# A nanobody interface with a Lactococcus helix-turn-helix regulator

The starting design is a nanobody that rests all three of its complementarity-determining regions (CDRs) against a helix-turn-helix transcriptional regulator from Lactococcus. Every structure and outcome here is computed, with no laboratory measurement behind it.

Target sequence, possibly one domain of the protein: MHKNRLKEIRLEKGLTQKQLAQSLEVSPQMVLSWEKGLRNPKESTLEKIANALDVPVDYLTGKIYQIDLTVYEPSEDDIRAVKELIDNYFKKRKK

Starting nanobody: EVQLVESGGGLVQPGGSLRLSCAASGRTFRAYVMGWFRQAPGKGRELVASITPKAKVTYYPDSVEGRFTISRDNAKRMVYLQMNSLRAEDTAVYYCAAGKIIDEDTPPDYWGQGTQVTVSS

Numbering is sequential along each chain and follows no antibody scheme. In CDR1, Arg30 forms a salt bridge with target Glu73, and Ala31 lies against target Val71. CDR2 sets Thr52 and Val57 on target Leu15, Lys54 and Lys56 beside target aspartates, and Tyr59 along the target helix bearing Lys18, Gln19 and Gln22. CDR3 meets that helix and the preceding target loop at Gly14 and Thr16. Each step modifies the baseline, meaning the best design so far.

## CDR2 against target Leu15 and the adjoining helix

Step 1, A31G+V57L, is expected to hurt. In the baseline, binder Ala31 contacts target Val71, and binder Val57 fits against target Leu15 and Ser23. The variant cannot be placed reliably, so its contacts are unknown. Glycine removes a methyl group and loosens the backbone, while leucine needs more room than valine; either could be responsible.

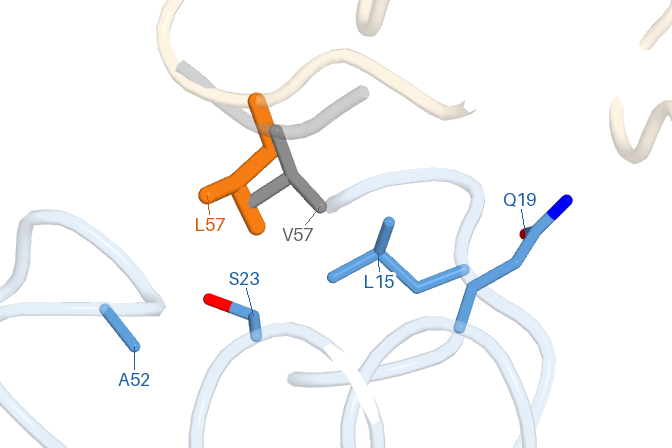
V57L beside target Leu15, Gln19, Ser23 and Ala52, with the old side chain gray, the new one orange and target residues blue. Throughout, dashed lines are the polar contacts of just the one model drawn; a bond that most other predictions lack is treated as absent in the text.

T52I+Y59W, step 2, is computed to be strongly unfavorable. Binder Tyr59 had hydrogen-bonded to target Lys18 while lying across target Gln19 and Gln22, and binder Thr52 had rested on target Leu15. No dependable arrangement emerges for the variant. Both replacements are bulkier and lack a hydroxyl, which may suit this largely polar surface poorly. The starting design remains the baseline.

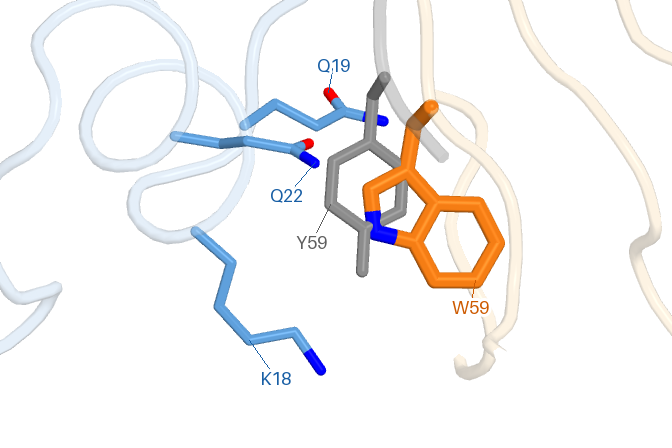
Y59W with target Lys18, Gln19 and Gln22.

## CDR1 near target Glu73, and the CDR3 edge

In step 3, R30L+I102V is expected to help, and both substitutions are carried forward. Binder Leu30 still lies against target Glu73, although the arginine's salt bridge is gone. Binder Val102 keeps the hydrogen bond to target Gln19, which runs through the backbone and can survive a shorter side chain. These contacts do not explain the gain.

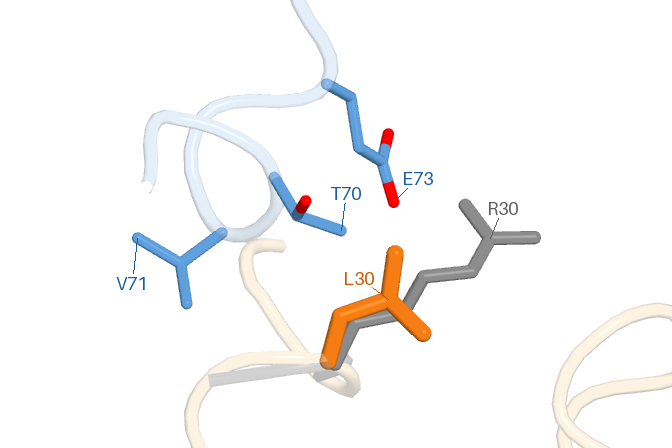
R30L beside target Thr70, Val71 and Glu73.

Step 4 introduces T28Y+P53N, which is computed to be favorable and becomes the baseline. Where binder Thr28 only grazed target Val71, Tyr28 settles against target Tyr72. Binder position 53 stays marginal, exchanging a faint contact with target Lys13 for one with target Val71. The aromatic pairing plausibly outweighs the loss of a salt bridge between binder Glu104 and target Lys18, though removing the proline may also matter.

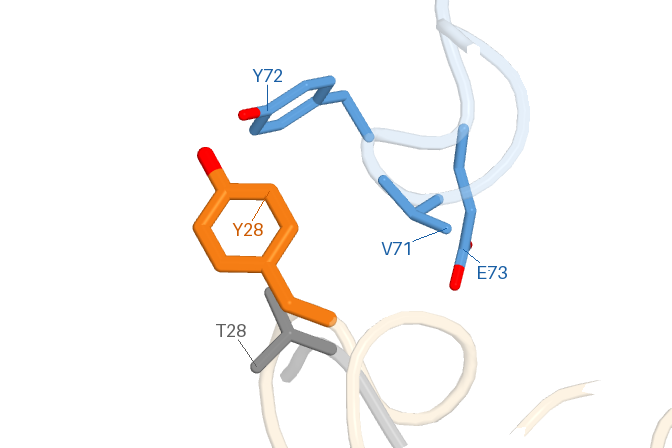
T28Y with target Val71, Tyr72 and Glu73.

The pair I101R+P108A, step 5, is computed to be neutral and is not retained. Binder Ile101 contacts target Gly14 and Thr16, whereas arginine keeps only Gly14. Binder position 108 makes no lasting contact in either form. The salt bridge from binder Glu104 to target Lys18 returns, perhaps offsetting the lost packing.

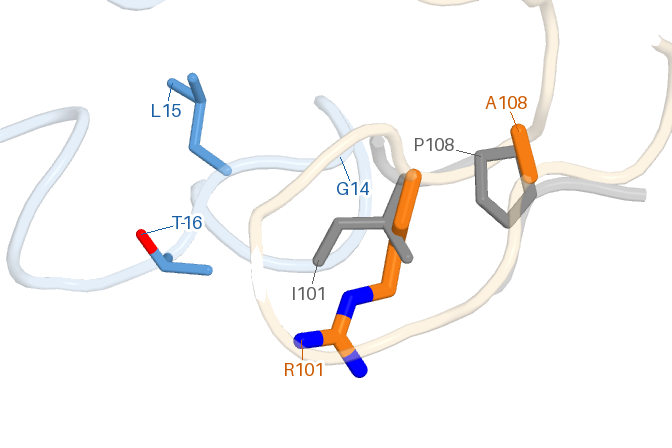
I101R+P108A with target Gly14, Leu15 and Thr16.

Step 6, L30K+I101Q, is expected to hurt. Binder Lys30 merely brushes target Val71 and Glu73, losing leucine's packing without forming a salt bridge. Binder Gln101 keeps target Gly14 but loses Thr16, and binder Val33 also leaves target Gly14. Thinner packing in both loops is a likely cause.

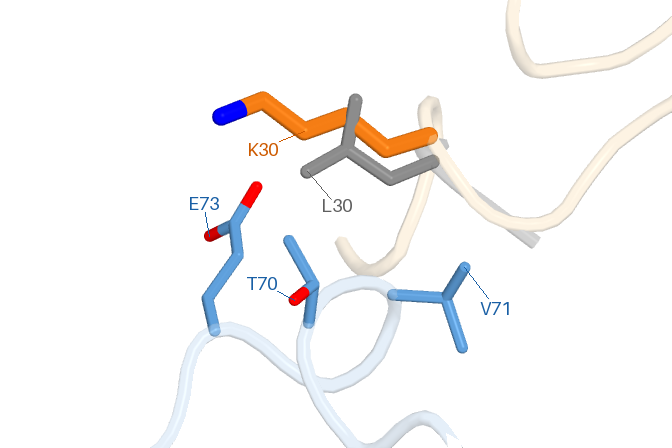
L30K near target Thr70, Val71 and Glu73.

Little change is expected from Y28P+T52S in step 7, so the baseline stands. Binder Pro28 gives up the ring contact with target Tyr72, Ser52 scarcely reaches target Leu15, and Ala31 leaves target Val71. In possible compensation, the backbone of binder Phe29 hydrogen-bonds to target Glu73, binder Lys54 meets target Asp54, and binder Lys56 hydrogen-bonds to target Asn51.

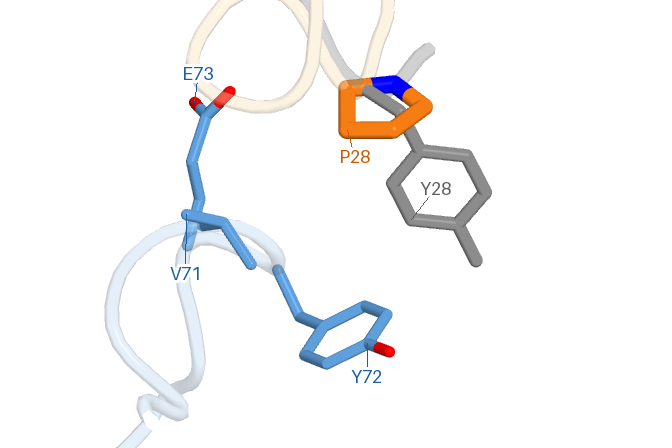
Y28P beside target Val71, Tyr72 and Glu73.

## Binder positions 57 to 59 along the target helix

Step 8 combines L30F+Y59K and is expected to hurt badly. With no trustworthy placement of the variant, the fate of binder Leu30's contact with target Glu73 is unknown. Lysine at binder position 59 would replace a ring lying along the helix with a flexible positive side chain near target Lys18. Repulsion is plausible, but the phenylalanine may share the blame.

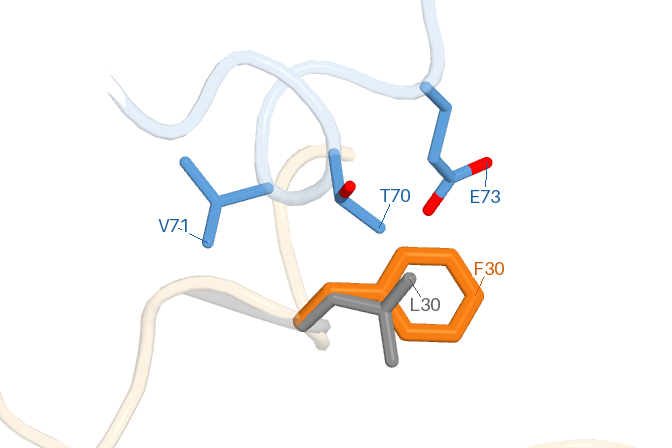
L30F laid onto the earlier design's pose, with target Thr70, Val71 and Glu73.

V57P+I101S, step 9, is computed to be highly unfavorable. The replaced binder residues had covered the target loop, Val57 at Leu15 and Ile101 at Gly14 and Thr16, and the variant finds no convincing position. Proline restricts the backbone and serine offers little nonpolar surface, so either could undermine this patch.

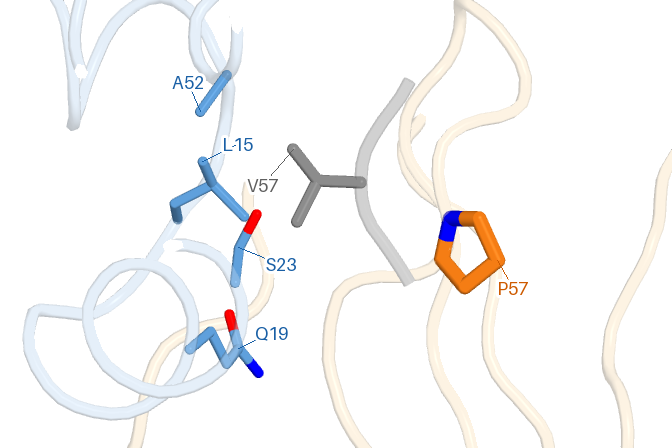
V57P overlaid on the earlier design's pose, with target Leu15, Gln19, Ser23 and Ala52.

In step 10, S50L+Y59L is computed to be unfavorable. Binder Leu50 presses against target Gln19, which serine hardly reached. Binder Leu59 contacts target Gln19, Gln22 and Ser23, but loses tyrosine's packing and hydrogen bond with target Lys18, while binder Val57 leaves target Leu15. Added nonpolar contact with the helix apparently cannot repay these losses.

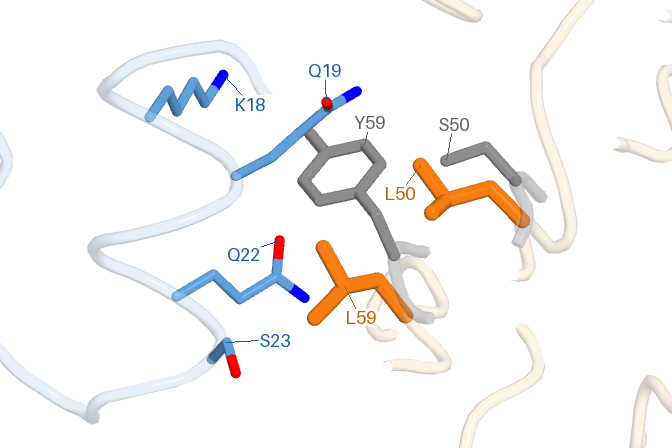
S50L+Y59L with target Lys18, Gln19, Gln22 and Ser23.

Step 11, L30R+T58F, is expected to hurt severely. The restored binder Arg30 lies on target Val71 instead of Glu73, and binder Phe58 only skims target Gln22, as threonine did. Binder Lys54 comes close to the like charge of target Lys13, although binder Glu104 regains its salt bridge with target Lys18. Repulsion may contribute, but the contacts do not account well for so large a loss.

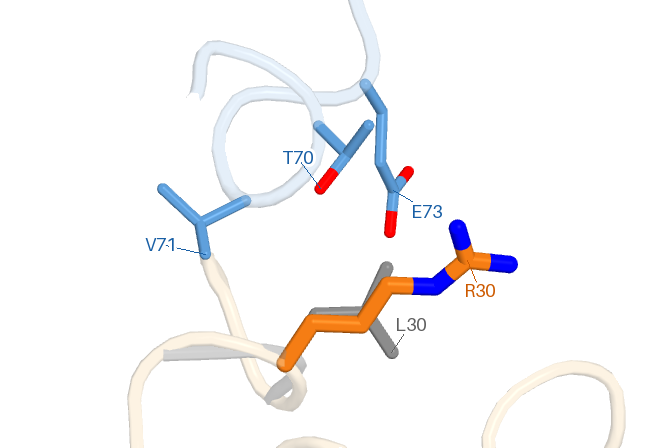
L30R beside target Thr70, Val71 and Glu73.

A strongly unfavorable result is computed for L30I+V57K in step 12. The variant has no reliable placement to compare with the baseline, where binder Leu30 meets target Glu73 and binder Val57 meets target Leu15. Isoleucine is the milder change chemically, so suspicion falls on the long, charged lysine at a nonpolar contact, though the pair does not isolate it.

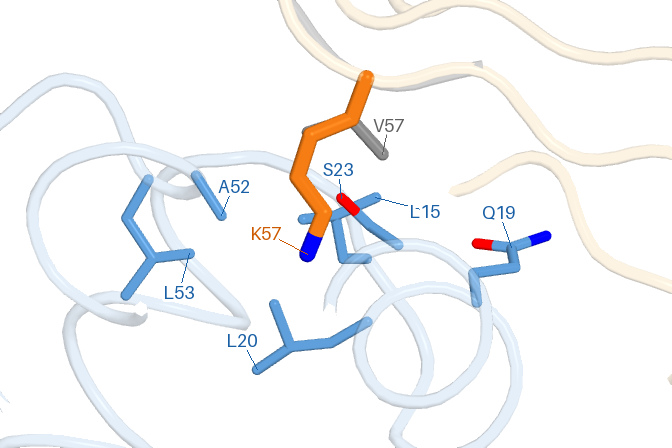
V57K laid onto the earlier design's pose, with target Leu15, Leu20, Ser23, Ala52 and Leu53.

Step 13, T52H+Y59K, is expected to hurt greatly. Again the complex is too uncertain to yield contacts. Histidine may crowd target Leu15 where binder Thr52 fitted, and lysine removes the ring and hydroxyl that binder Tyr59 presented to target Lys18. That Y59K fares so poorly with different partners suggests it is a cause.

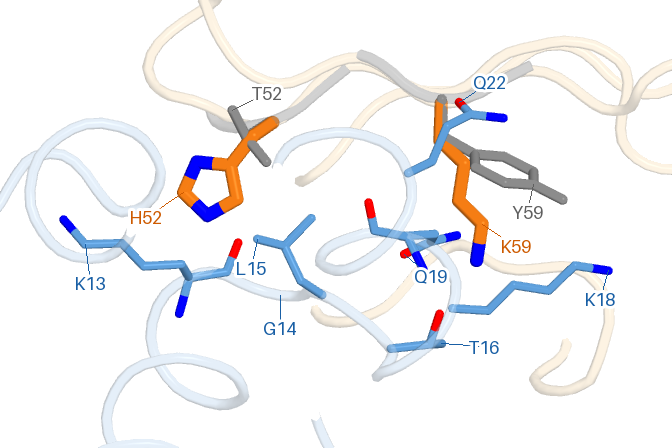
T52H+Y59K overlaid on the earlier design's pose, with target Leu15, Lys18, Gln19 and Gln22.

## The CDR2 tip around target Asp54

K54R+Y59T, step 14, is computed to be very unfavorable. Binder Arg54 keeps lysine's salt bridge with target Asp68, adds one with target Asp54 and hydrogen-bonds to target Thr70. Binder Thr59, however, retains only target Gln19 from the tyrosine's footprint, and binder Leu30 leaves target Glu73. The new polar contacts seem unable to make up for reduced coverage of the helix.

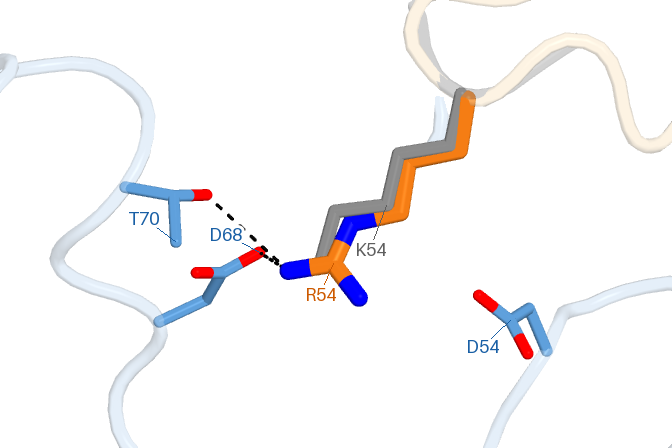
K54R with target Asp54, Asp68 and Thr70.

In step 15, L30R+K54S is expected to make little difference and is not kept. Binder Arg30 trades leucine's packing for glancing contact with target Thr70, Val71 and Glu73. Binder Ser54 gives up the salt bridge to target Asp68 and sits against target Asp54, while binder Lys56 gains a salt bridge to that same Asp54 and a hydrogen bond to target Asn51. Gains in CDR2 may cancel a loss in CDR1.

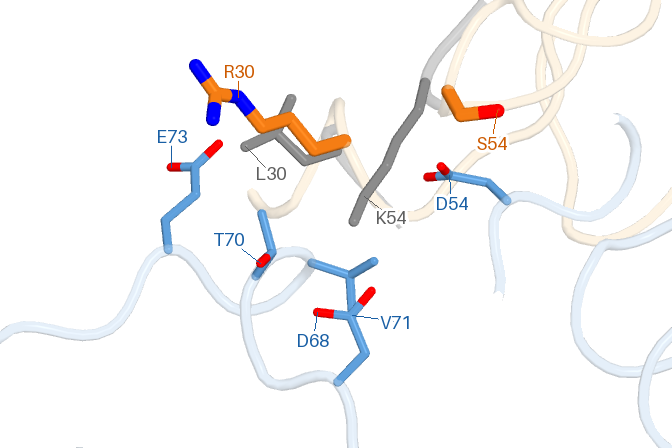
L30R+K54S with target Asp54, Asp68, Thr70, Val71 and Glu73.

Step 16, T52S+K54S, is expected to help and becomes the baseline. Binder Ser52 has less contact with target Leu15 than threonine had, and binder Ser54 again exchanges target Asp68 for Asp54. Binder Lys56 now hydrogen-bonds to target Asn51, lies against target Ala52 and forms a salt bridge with target Asp54, although binder Leu30 leaves target Glu73. Smaller neighbors may let this lysine seat more fully. Each serine previously appeared in a neutral pair, so neither can be credited alone.

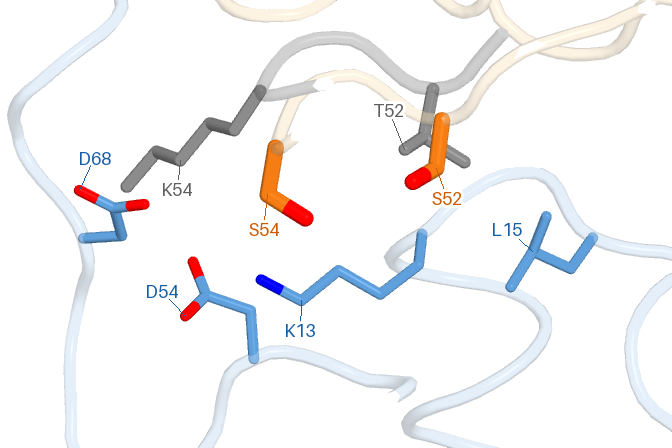
T52S+K54S with target Lys13, Leu15, Asp54 and Asp68.

N53Q+S54N, step 17, is computed to be unfavorable and is set aside. Binder Gln53 reaches target Lys13 and hydrogen-bonds to its backbone, where asparagine made only slight contact. Binder Asn54 adds a hydrogen bond to the existing contact with target Asp54. Yet binder Lys56 loses target Ala52, hinting that the larger side chains disturb its seating. Exposed hydrogen bonds may also gain little, since they replace bonds to water.

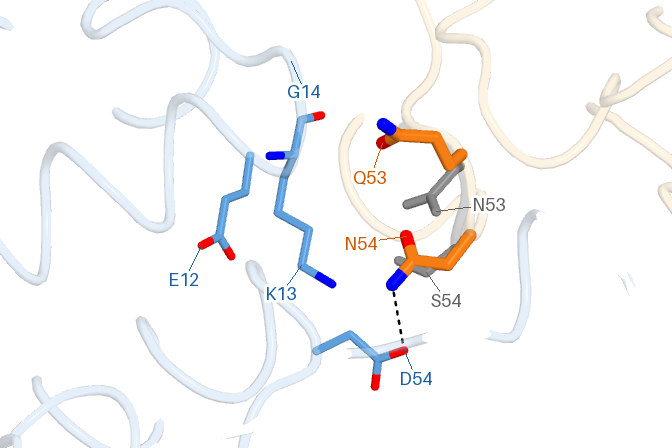
N53Q+S54N with target Glu12, Lys13, Gly14 and Asp54.

## The interface as a whole

The best design is that of step 16, carrying T28Y+R30L+T52S+P53N+K54S+I102V. It is computed to be far more favorable than the start, and its interface is predicted with moderate confidence.

Final nanobody: EVQLVESGGGLVQPGGSLRLSCAASGRYFLAYVMGWFRQAPGKGRELVASISNSAKVTYYPDSVEGRFTISRDNAKRMVYLQMNSLRAEDTAVYYCAAGKIVDEDTPPDYWGQGTQVTVSS

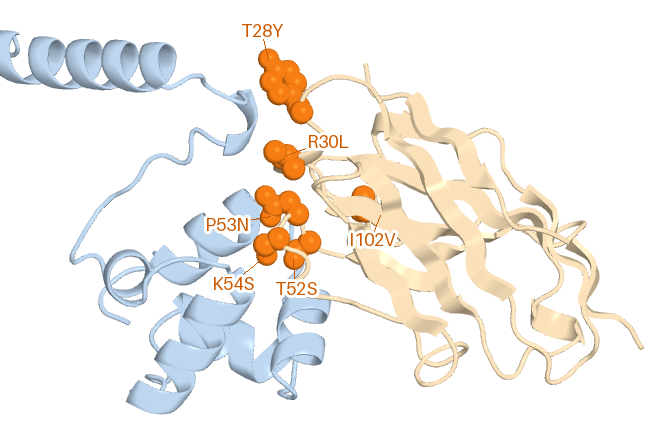
The whole final complex, with the target pale blue, the binder pale orange and side chains that differ from the start as orange spheres.

Along the target helix, the predictions favor tyrosine at binder position 59, covering target Lys18, Gln19 and Gln22 and hydrogen-bonding to the lysine. They also favor a compact, nonpolar valine at position 57, against target Leu15, Ser23 and Ala52. Every variant altering either position fares worse, though always alongside another substitution. Backbone hydrogen bonds from binder Tyr60 and Val102 reach target Gln22 and Gln19 respectively, while binder Val33 and Asp103 cover target Gly14 and Thr16.

At the CDR2 tip, the favored arrangement has small serines at binder positions 52 and 54, with Lys56 supplying the positive charge for target Asp54. In CDR1, it has an aromatic Tyr28 against target Val71 and Tyr72, with nonpolar Leu30 on target Thr70 and Ala31 on target Val71. The salt bridge to target Glu73 now comes from Arg77 of the binder framework.

The predictions argue against lysine at binder positions 57 and 59, leucine or proline at 57, and smaller or bulkier replacements for Tyr59. More tentatively, they disfavor added bulk at positions 52 to 54 and at 58. Extra hydrogen bonds and salt bridges are not in themselves a sign of stronger predicted binding, particularly when binder Tyr59 or Lys56 loses its packing in the exchange.